# Fitting an antibody to an ArsR-family regulator

The target is a transcriptional regulator of the ArsR family, whose members typically bind DNA and repress genes until a signal, often a metal ion, releases them. The sequence used may be only one domain of it.

Target sequence: MKLKDVEIVVMSDEEYREHLNQLFERVRRGEIHEPEPHKIMARTAEDIGMILTRERLRLLQIIREKRPESISELARILKRKEPNVHTDLTFLEGIGLLELKEGKDHVRKVPVVDYDALHITVPLTA

The binder is an antibody Fv, made of a heavy-chain and a light-chain variable domain.

Starting binder, heavy then light chain: VH: EVQLQQSGAELVRPGALVKLSCKASGFTITFYFIHWVKQRPEQGLELIGWIFPLNGKIIYDPKFQDKASITADTSSNTAYLQLSSLTSEDTAVYYCARNDNNLVMYWGQGTTLTVSS VL: DIKMTQSPSSMSASLGESVTITCKASRDISDFLSWYQQKPWKSPKTLIYYASYLADGVPSRFSGSGSGQDYSLTISSLESDDTATYYCLQDYNSLYTFGSGTKLELK

This is the structural model for those sequences.
Amino acid sequence: MKLKDVEIVVMSDEEYREHLNQLFERVRRGEIHEPEPHKIMARTAEDIGMILTRERLRLLQIIREKRPESISELARILKRKEPNVHTDLTFLEGIGLLELKEGKDHVRKVPVVDYDALHITVPLTA
Amino acid sequence: EVQLQQSGAELVRPGALVKLSCKASGFTITFYFIHWVKQRPEQGLELIGWIFPLNGKIIYDPKFQDKASITADTSSNTAYLQLSSLTSEDTAVYYCARNDNNLVMYWGQGTTLTVSS
Amino acid sequence: DIKMTQSPSSMSASLGESVTITCKASRDISDFLSWYQQKPWKSPKTLIYYASYLADGVPSRFSGSGSGQDYSLTISSLESDDTATYYCLQDYNSLYTFGSGTKLELK
């Protein structure tokens, strides 16, 4: 069963720093190798806009809906240049919002989005 | 303007531990892959690993997994490379670098590490 | 581990000439290749990304080509400022690997 949703949580600078320090320590000790893909922490609501640009959101939606089999196919559907699409894919893979898997030819990279929604939580109080 | 300012040259003894720093200005490291690259005088460039500070994801080249520790402190906008159990093979220039919409675009000036007895 | 075989290891050329440097990957890397220039005692500088796209501020006399496993950097109308070591880099996977470098000297 595919995961239902991904959450982006805004937290204070201190909470964010402490979260990252704890995560770095666990990775350094070999307890984990990557953060949880279902939760992404950001410092401010402005950071959300830097993470989830209009073009990146459209890219995620098209991948989920059309399931392109290559970066070239995705770029054609989006009417965007391949390097710009590749840059967005690399960023989104890095933060855990998609995966890049090998295609059937074992060369092409196939983007995979296997969740249905993003949830953004912005606390209005400290 | 985008800059990566690395810490100064280090002269250390074998077996020691060193922590190199890479302070960013003109951007916030949180949203960028920060890479560490080793260059020995007689050889080319080798990736040590990279960190994505937004979510703390770290990747190490297997050759460096027991040698290097990459961290970041977003409050000081600084990435760090710690090297342990130093030997003469660790004598090199170490670069930090950032990528963005393109691959690796901005490099620090490098830190020379000399390991000698 | 993807190995990058870069050639030649060094070369000399005259001002105004055109030179070509090659990189061969141990597997198809689907255009995930970049070219870097490193001048003596300087940090590397990106010239070309995604096999053939020119980085901002890089003169158009630099060009990249190739596909699959075989890639080339061509420098036309050589200038004295082009004296440097050139590296290819694959970023097909998260563990980047560099070519061994090509040292270019101008006469």
């Amino acid at each position: 069963m595919k995961l239902k949703d991904v959450e982006i949580v805004v937290m204070s600078d201190e909470e964010y720093r402490e979260h990252l320090n704890q995560l770095f320590e666990r990775v350094r000790r070999g307890e984990i190798h990557e953060p949880e893909p279902h939760k992404i922490m950001a410092r401010t609501a402005e950071d959300i806009g830097m993470i989830l640009t209009r073009e990146r959101l459209r890219l995620l939606q098209i991948i989920r809906e059309k399931r392109p089999e290559s970066i070239s196919e995705l770029a054609r559907i989006l009417k965007r240049k391949e390097p710009n699409v590749h840059t967005d894919l690399t960023f989104l893979e890095g933060i855990g919002l998609l995966e890049l898997k090998e295609g059937k030819d074992h060369v092409r990279k196939v983007p995979v989005v296997d969740y249905d929604a993003l949830h953004i939580t912005v606390p209005l109080t400290a | 303007e985008v800059q990566l300012q690395q810490s100064g040259a280090e002269l250390v003894r074998p077996g020691a531990l060193v922590k190199l720093s890479c302070k960013a200005s003109g951007f916030t490291i949180t949203f960028y892959f920060i890479h560490w690259v080793k260059q020995r005088p007689e050889q080319g460039l080798e990736l040590i690993g990279w960190i994505f500070p937004l979510n703390g994801k770290i990747i190490y080249d297997p050759k460096f997994q027991d040698k290097a520790s990459i961290t970041a402190d977003t409050s000081s906008n600084t990435a760090y490379l710690q090297l342990s159990s130093l030997t003469s093979e660790d004598t090199a220039v170490y670069y930090c670098a950032r990528n963005d919409n393109n691959l690796v675009m901005y490099w620090g000036q490098g830190t020379t590490l000399t390991v000698s007895s | 581990d993807i190995k990058m075989t870069q050639s030649p290891s060094s070369m000399s050329a005259s001002l105004g000439e055109s030179v070509t440097i090659t990189c061969k990957a141990s597997r198809d890397i689907s255009d995930f290749l970049s070219w870097y220039q490193q001048k003596p005692w300087k940090s590397p500088k990106t010239l070309i990304y995604y096999a053939s796209y020119l980085a901002d501020g890089v003169p158009s006399r630099f060009s990249g080509s190739g596909s699959g496993q075989d890639y080339s950097l061509t420098i036309s109308s050589l200038e004295s400022d082009d004296t440097a070591t050139y590296y290819c880099l694959q970023d097909y996977n998260s563990l980047y690997t560099f070519g061994s470098g090509t040292k270019l000297e101008l006469k």

Binder residues carry the prefix H: or L: for their chain, and residues without a prefix belong to the target. Numbering runs sequentially along each chain, so it may not match standard antibody schemes. The structures and the binding outcomes alike were computed by a model, not measured.

The site is built mainly on helices. One stretch, from E82 to I95, offers an acid (E82), a proline (P83), a histidine (H86) and a greasy patch around F91. D47, M50, I51 and I71 add further helical surface. Beside them, H106, V107 and R108 form a loop that leads into K109 on a strand. In the starting model the heavy chain covered F91, G94 and the D47 to I51 region, while the light chain covered P83, H86 and the loop.

## 1. L:S30→E

L:S30 sits in CDR-L1, close to the target's loop. In the parent sequence, here the starting binder, this small polar residue made only slight contact with V107. The edit put a longer, negatively charged side chain there.

Under the L:S30→E variant, interaction with the target was predicted to be strongly disfavoured, and the parent sequence was kept. The modelled pose was too uncertain to show what E30 touched. Glutamate's extra bulk may have been hard to place, but the contacts cannot confirm it.

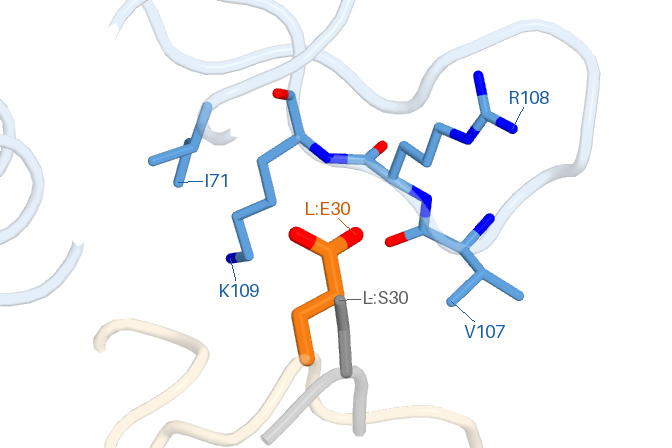
L:S30→E laid onto the earlier pose, with the old side chain in gray, the new one in orange and target residues I71, V107, R108 and K109 in blue. Dashes in these pictures mark polar contacts in a single prediction; the text follows the consensus of the predictions, so the two can differ.

## 2. L:R27→V

Also in CDR-L1, L:R27 formed a salt bridge with the target's E102, and its side chain hydrogen-bonded to the backbone of H106. The edit replaced it with valine, which is shorter and uncharged.

Introducing L:R27→V was predicted to lower binding to the target by a wide margin, so arginine stayed. No contacts could be read reliably for V27. The likely reason is that valine can make neither the salt bridge nor the side-chain hydrogen bond.

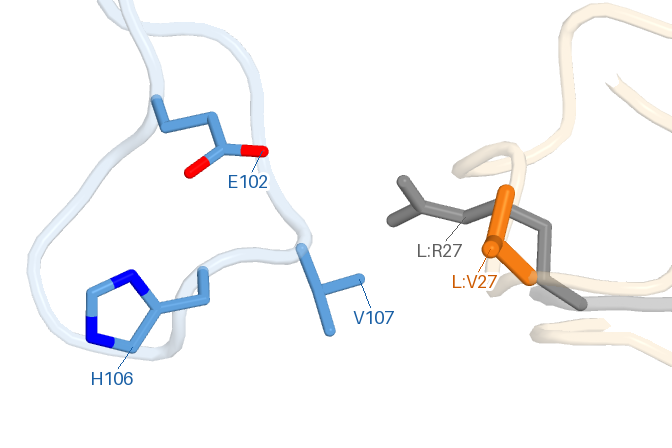
L:R27→V, shown with target residues E102, H106 and V107.

## 3. H:N55→Q

In CDR-H2, H:N55 packed against the target's P35, and its side chain hydrogen-bonded to the backbone of G94. Glutamine carries the same amide group on a longer chain.

The predicted change in binding for H:N55→Q was a decrease, and the parent sequence was unchanged. The model did not settle on a dependable position for Q55. Since the amide was preserved, the added length is the likelier problem.

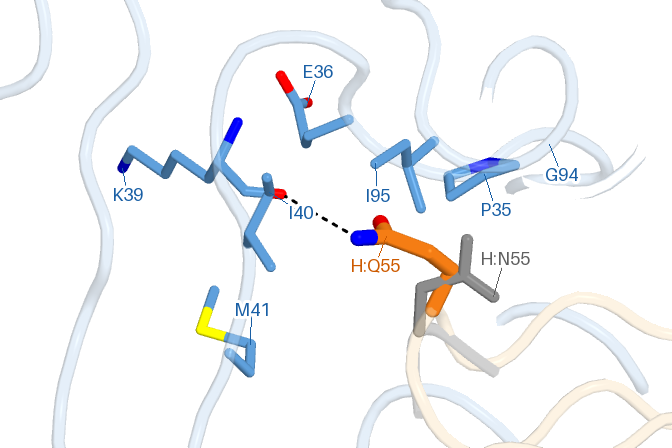
H:N55→Q, shown with target residues P35, E36, K39, I40, M41, G94 and I95.

## 4. L:Y92→E

L:Y92, in CDR-L3, was well connected to the target. Its side chain hydrogen-bonded to the backbone of V107, its own backbone hydrogen-bonded to K109, and it packed against both residues. The edit exchanged an aromatic ring for an acid near a lysine.

After L:Y92→E, the binder was modelled as holding on to the target far more loosely than the parent sequence did, and tyrosine was retained. The new contacts could not be resolved with confidence. Loss of the aromatic surface probably contributed.

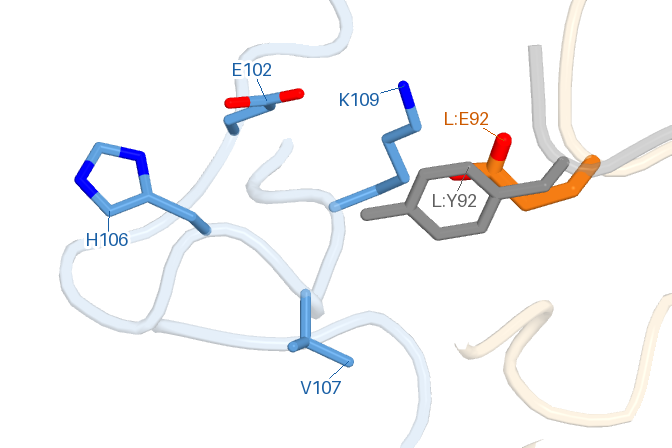
L:Y92→E, shown with target residues E102, H106, V107 and K109.

## 5. L:R27→L

This design returned to L:R27, still paired with the target's E102 and hydrogen-bonded to the backbone of H106. Leucine is larger than valine but equally uncharged.

The binder was changed by L:R27→L, and what followed for predicted binding was a severe impairment. The edit was not carried forward. Again, the pose gave no trustworthy contacts for the new residue. Both hydrophobic replacements fared badly here, which fits a position that needs a polar or charged group.

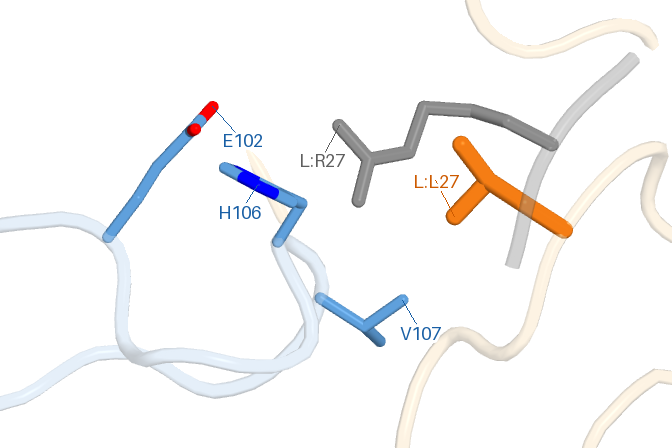
L:R27→L, shown with target residues E102, H106 and V107.

## 6. L:Y53→W

L:Y53, in CDR-L2, packed against the target's P83. Tryptophan is also aromatic but larger, and it lacks tyrosine's hydroxyl.

Under the L:Y53→W variant, interaction with the target was predicted to be disfavoured, so the parent sequence stood. Where W53 would settle remained unclear in the model. An aromatic ring alone was evidently not enough, and the larger one may have fitted poorly beside P83.

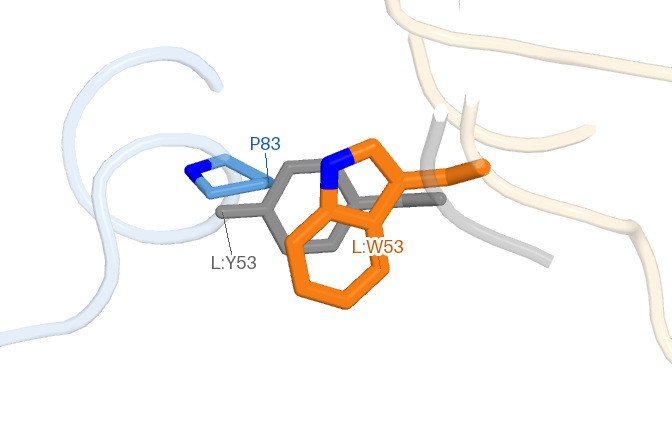
L:Y53→W, shown with target residue P83.

## 7. H:F52→L

H:F52, in CDR-H2, lay over the greasy patch, packing on the target's F91, G94 and I95. Leucine is still hydrophobic, but smaller and not aromatic.

Introducing H:F52→L was predicted to raise binding to the target, and the edit was carried forward. L52 itself packed only on G94, while the neighbouring H:F33 gained contact with F91. A plausible reading is that the smaller side chain let H:F33 share the patch.

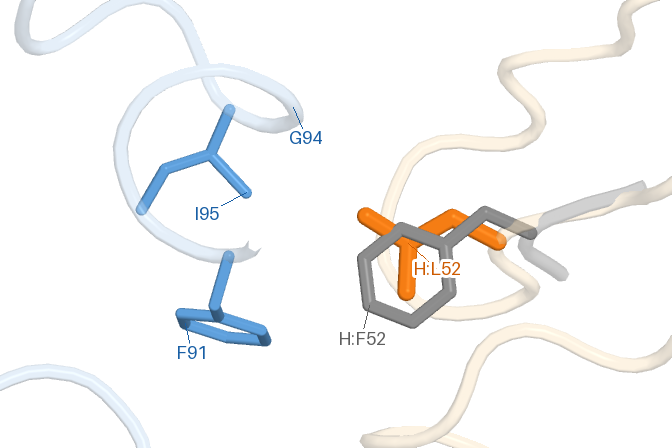
H:F52→L, shown with target residues F91, G94 and I95.

## 8. L:R27→H / L:Y50→F

The parent sequence now carried H:L52. Two light-chain edits came together. L:R27 still bridged to the target's E102 and hydrogen-bonded to the backbone of H106. L:Y50, in CDR-L2, hydrogen-bonded to E82 and packed on E82 and P83.

The predicted change in binding for L:R27→H / L:Y50→F was a decrease, and neither edit was kept. H27 found no stable partner on the target. F50 kept its packing but lost the hydrogen bond, as expected without a hydroxyl. L:F32 also lost its contact with I71. The pair cannot show which edit did the harm.

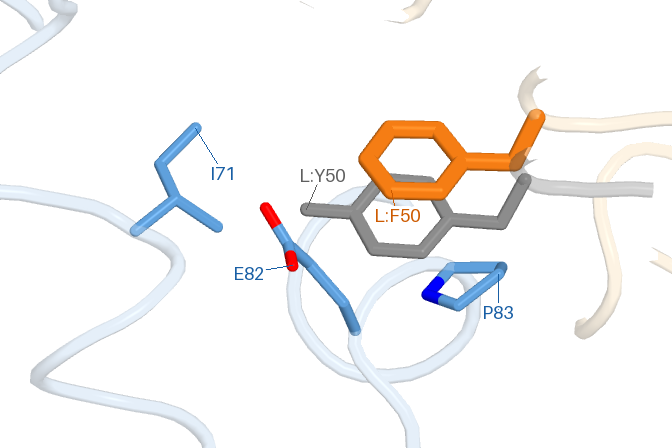
L:Y50→F, shown with target residues I71, E82 and P83.

## 9. L:S30→D

L:S30 still made only slight contact with the target's V107. Aspartate brings the same negative charge as the glutamate tried earlier, on a shorter side chain.

After L:S30→D, the binder was modelled as holding on to the target more tightly than the parent sequence did, and D30 was carried forward. The new residue packed on V107. Because glutamate did so poorly, charge alone cannot explain the gain, and the shorter reach of aspartate may matter. The two acids were, however, tried in slightly different parents.

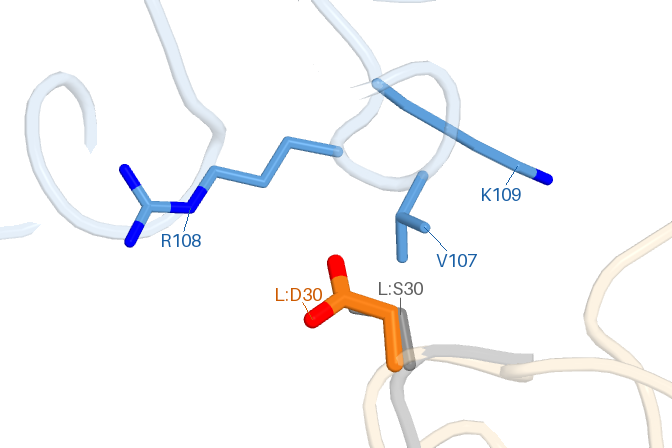
L:S30→D, shown with target residues V107, R108 and K109.

## 10. H:K57→R

The parent sequence now held H:L52 and L:D30. In it, H:K57, in CDR-H2, packed on the target's G94. Arginine keeps the positive charge and the long side chain.

The binder was changed by H:K57→R, with no net effect on predicted binding, and lysine was retained. R57 packed on P35 instead of G94. The similar charge and length of the two side chains probably explain why little changed.

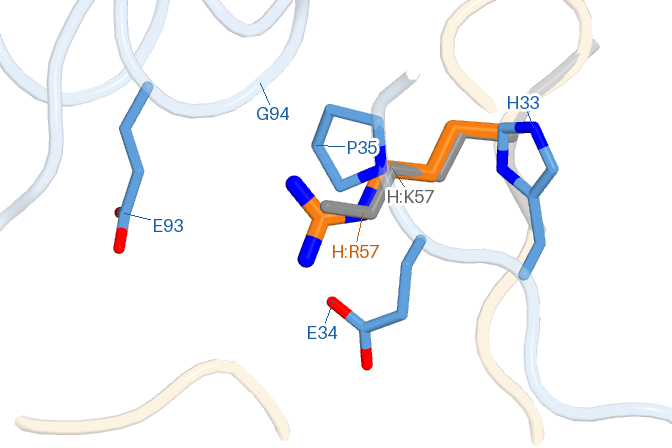
H:K57→R, with the old binder laid onto the new pose and target residues H33, E34, P35, E93 and G94 shown.

## 11. L:Y92→E

This edit was tried again in the newer parent sequence. L:Y92 still hydrogen-bonded to the backbone of V107 through its side chain and to K109 through its backbone, and it packed on K109.

Under the L:Y92→E variant, interaction with the target was again predicted to be strongly disfavoured, and tyrosine stayed. This time the contacts were readable. E92 kept the backbone hydrogen bond and gained a salt bridge with K109, but the bond to V107 was gone. L:R27 also lost its contacts with E102 and H106. The new charge pair apparently did not make up for these losses.

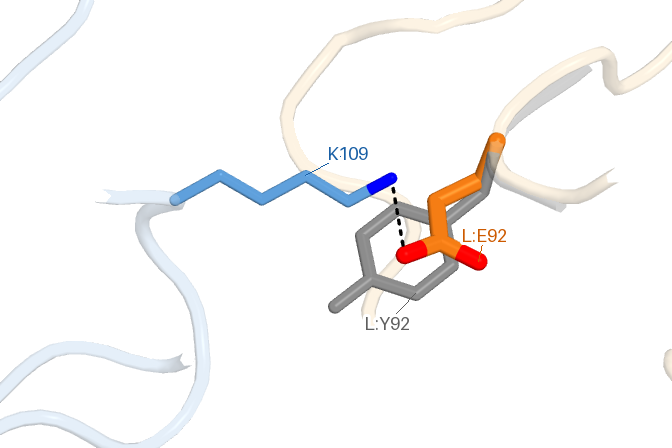
L:Y92→E, with the old binder laid onto the new pose and target residue K109 shown.

## 12. L:F32→E / L:D91→F

L:F32, in CDR-L1, packed on the target's I71, H86 and K109. L:D91, in CDR-L3, had no stable contact. Together the edits placed an acid at the first position and an aromatic ring at the second.

Introducing L:F32→E / L:D91→F was predicted to raise binding to the target, and both edits were carried forward. E32 formed a salt bridge with K109, and hydrogen-bonded to and packed on H86. F91 of the light chain also packed on H86, as did L:Y50. The salt bridge from L:R27 to E102 was lost. An acid facing a lysine is favourable chemistry, but the two edits were never separated, so the credit is shared.

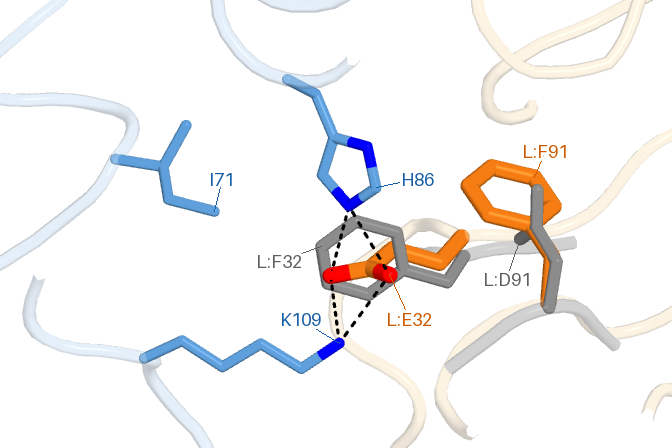
L:F32→E / L:D91→F, shown with target residues I71, H86 and K109.

## 13. H:N101→P

H:N101, in CDR-H3, made only light contact with the target's P83, N84 and T87. Proline is more rigid and has no side-chain amide.

The predicted change in binding for H:N101→P was none of note, and asparagine was kept. P101 made a backbone hydrogen bond to T87. Elsewhere, H:I51 packed on F24, H:L54 on I40 and H:K57 on P35. These extra contacts brought no predicted gain, and the model does not show why.

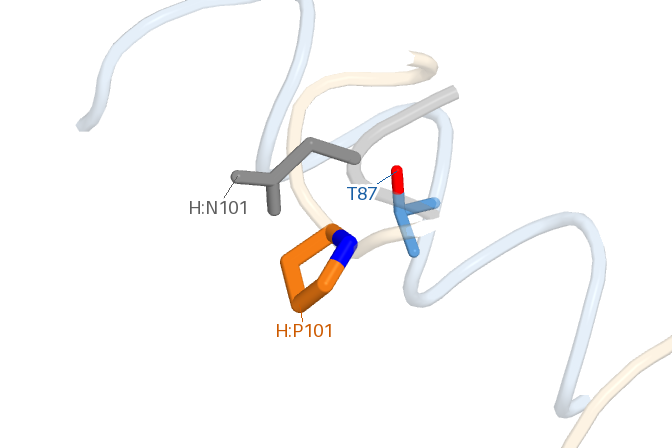
H:N101→P, with the old binder laid onto the new pose and target residue T87 shown.

## 14. L:Y50→A

L:Y50 hydrogen-bonded to the target's E82 and packed on E82, P83 and H86. Alanine removes nearly the whole side chain.

After L:Y50→A, the binder was modelled as holding on to the target more loosely than the parent sequence did, so tyrosine stayed. A50 kept only its packing on P83, although H:N101 now packed on T87. Losing the ring and hydroxyl together is the likely cause.

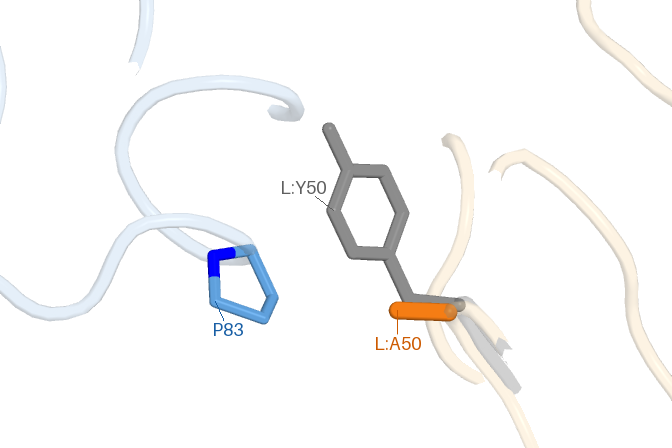
L:Y50→A, with the old binder laid onto the new pose and target residue P83 shown.

## The resulting design

The best design combined H:F52→L, L:S30→D, L:F32→E and L:D91→F. Its predicted binding was far better than that of the starting binder, though the modelled interface is only moderately certain.

Final binder, heavy then light chain: VH: EVQLQQSGAELVRPGALVKLSCKASGFTITFYFIHWVKQRPEQGLELIGWILPLNGKIIYDPKFQDKASITADTSSNTAYLQLSSLTSEDTAVYYCARNDNNLVMYWGQGTTLTVSS VL: DIKMTQSPSSMSASLGESVTITCKASRDIDDELSWYQQKPWKSPKTLIYYASYLADGVPSRFSGSGSGQDYSLTISSLESDDTATYYCLQFYNSLYTFGSGTKLELK

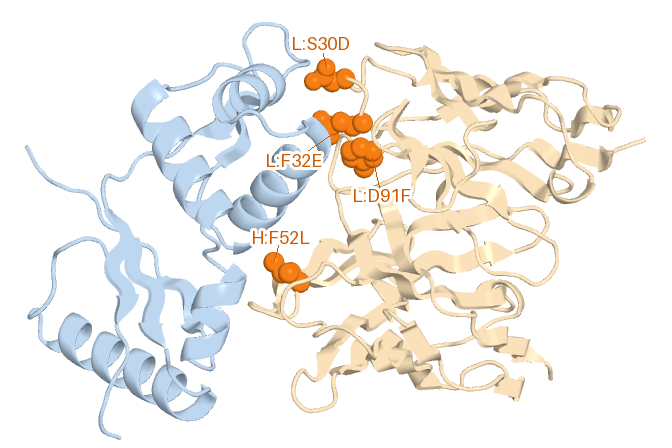
The whole final complex, with the target in pale blue, the binder in pale orange and the side chains that differ from the start as orange spheres.

## What this target wants from a binder

Around the target's H106 to K109, the predictions favor keeping L:Y92, whose glutamate replacement failed in two parents. They also favor arginine at L:27. Valine and leucine there were strongly disfavoured, while histidine was tested only alongside another edit. The salt bridge to E102 is absent from the best design, so the hydrogen bond to H106 may be the steadier part of arginine's role. At L:30, a short acid looks better than serine, and a longer one looks risky.

Near H86 and K109, an acid at L:32 with an aromatic at L:91 is favored as a pair. Beside E82 and P83, tyrosine suits L:50 and L:53: alanine weakened the first position and tryptophan the second.

On the heavy chain, the patch around F91 and G94 appears to prefer leucine to phenylalanine at H:52, with H:F33 alongside. H:N55 is best left at its present length. H:57 accepts either long basic residue, and H:101 tolerated proline without benefit. H:F31, which packs on D47, M50 and I51, was never varied, so its importance remains untested.

The broader lesson is to match size as well as chemistry, and not to trade a well-connected residue for a single new charge pair.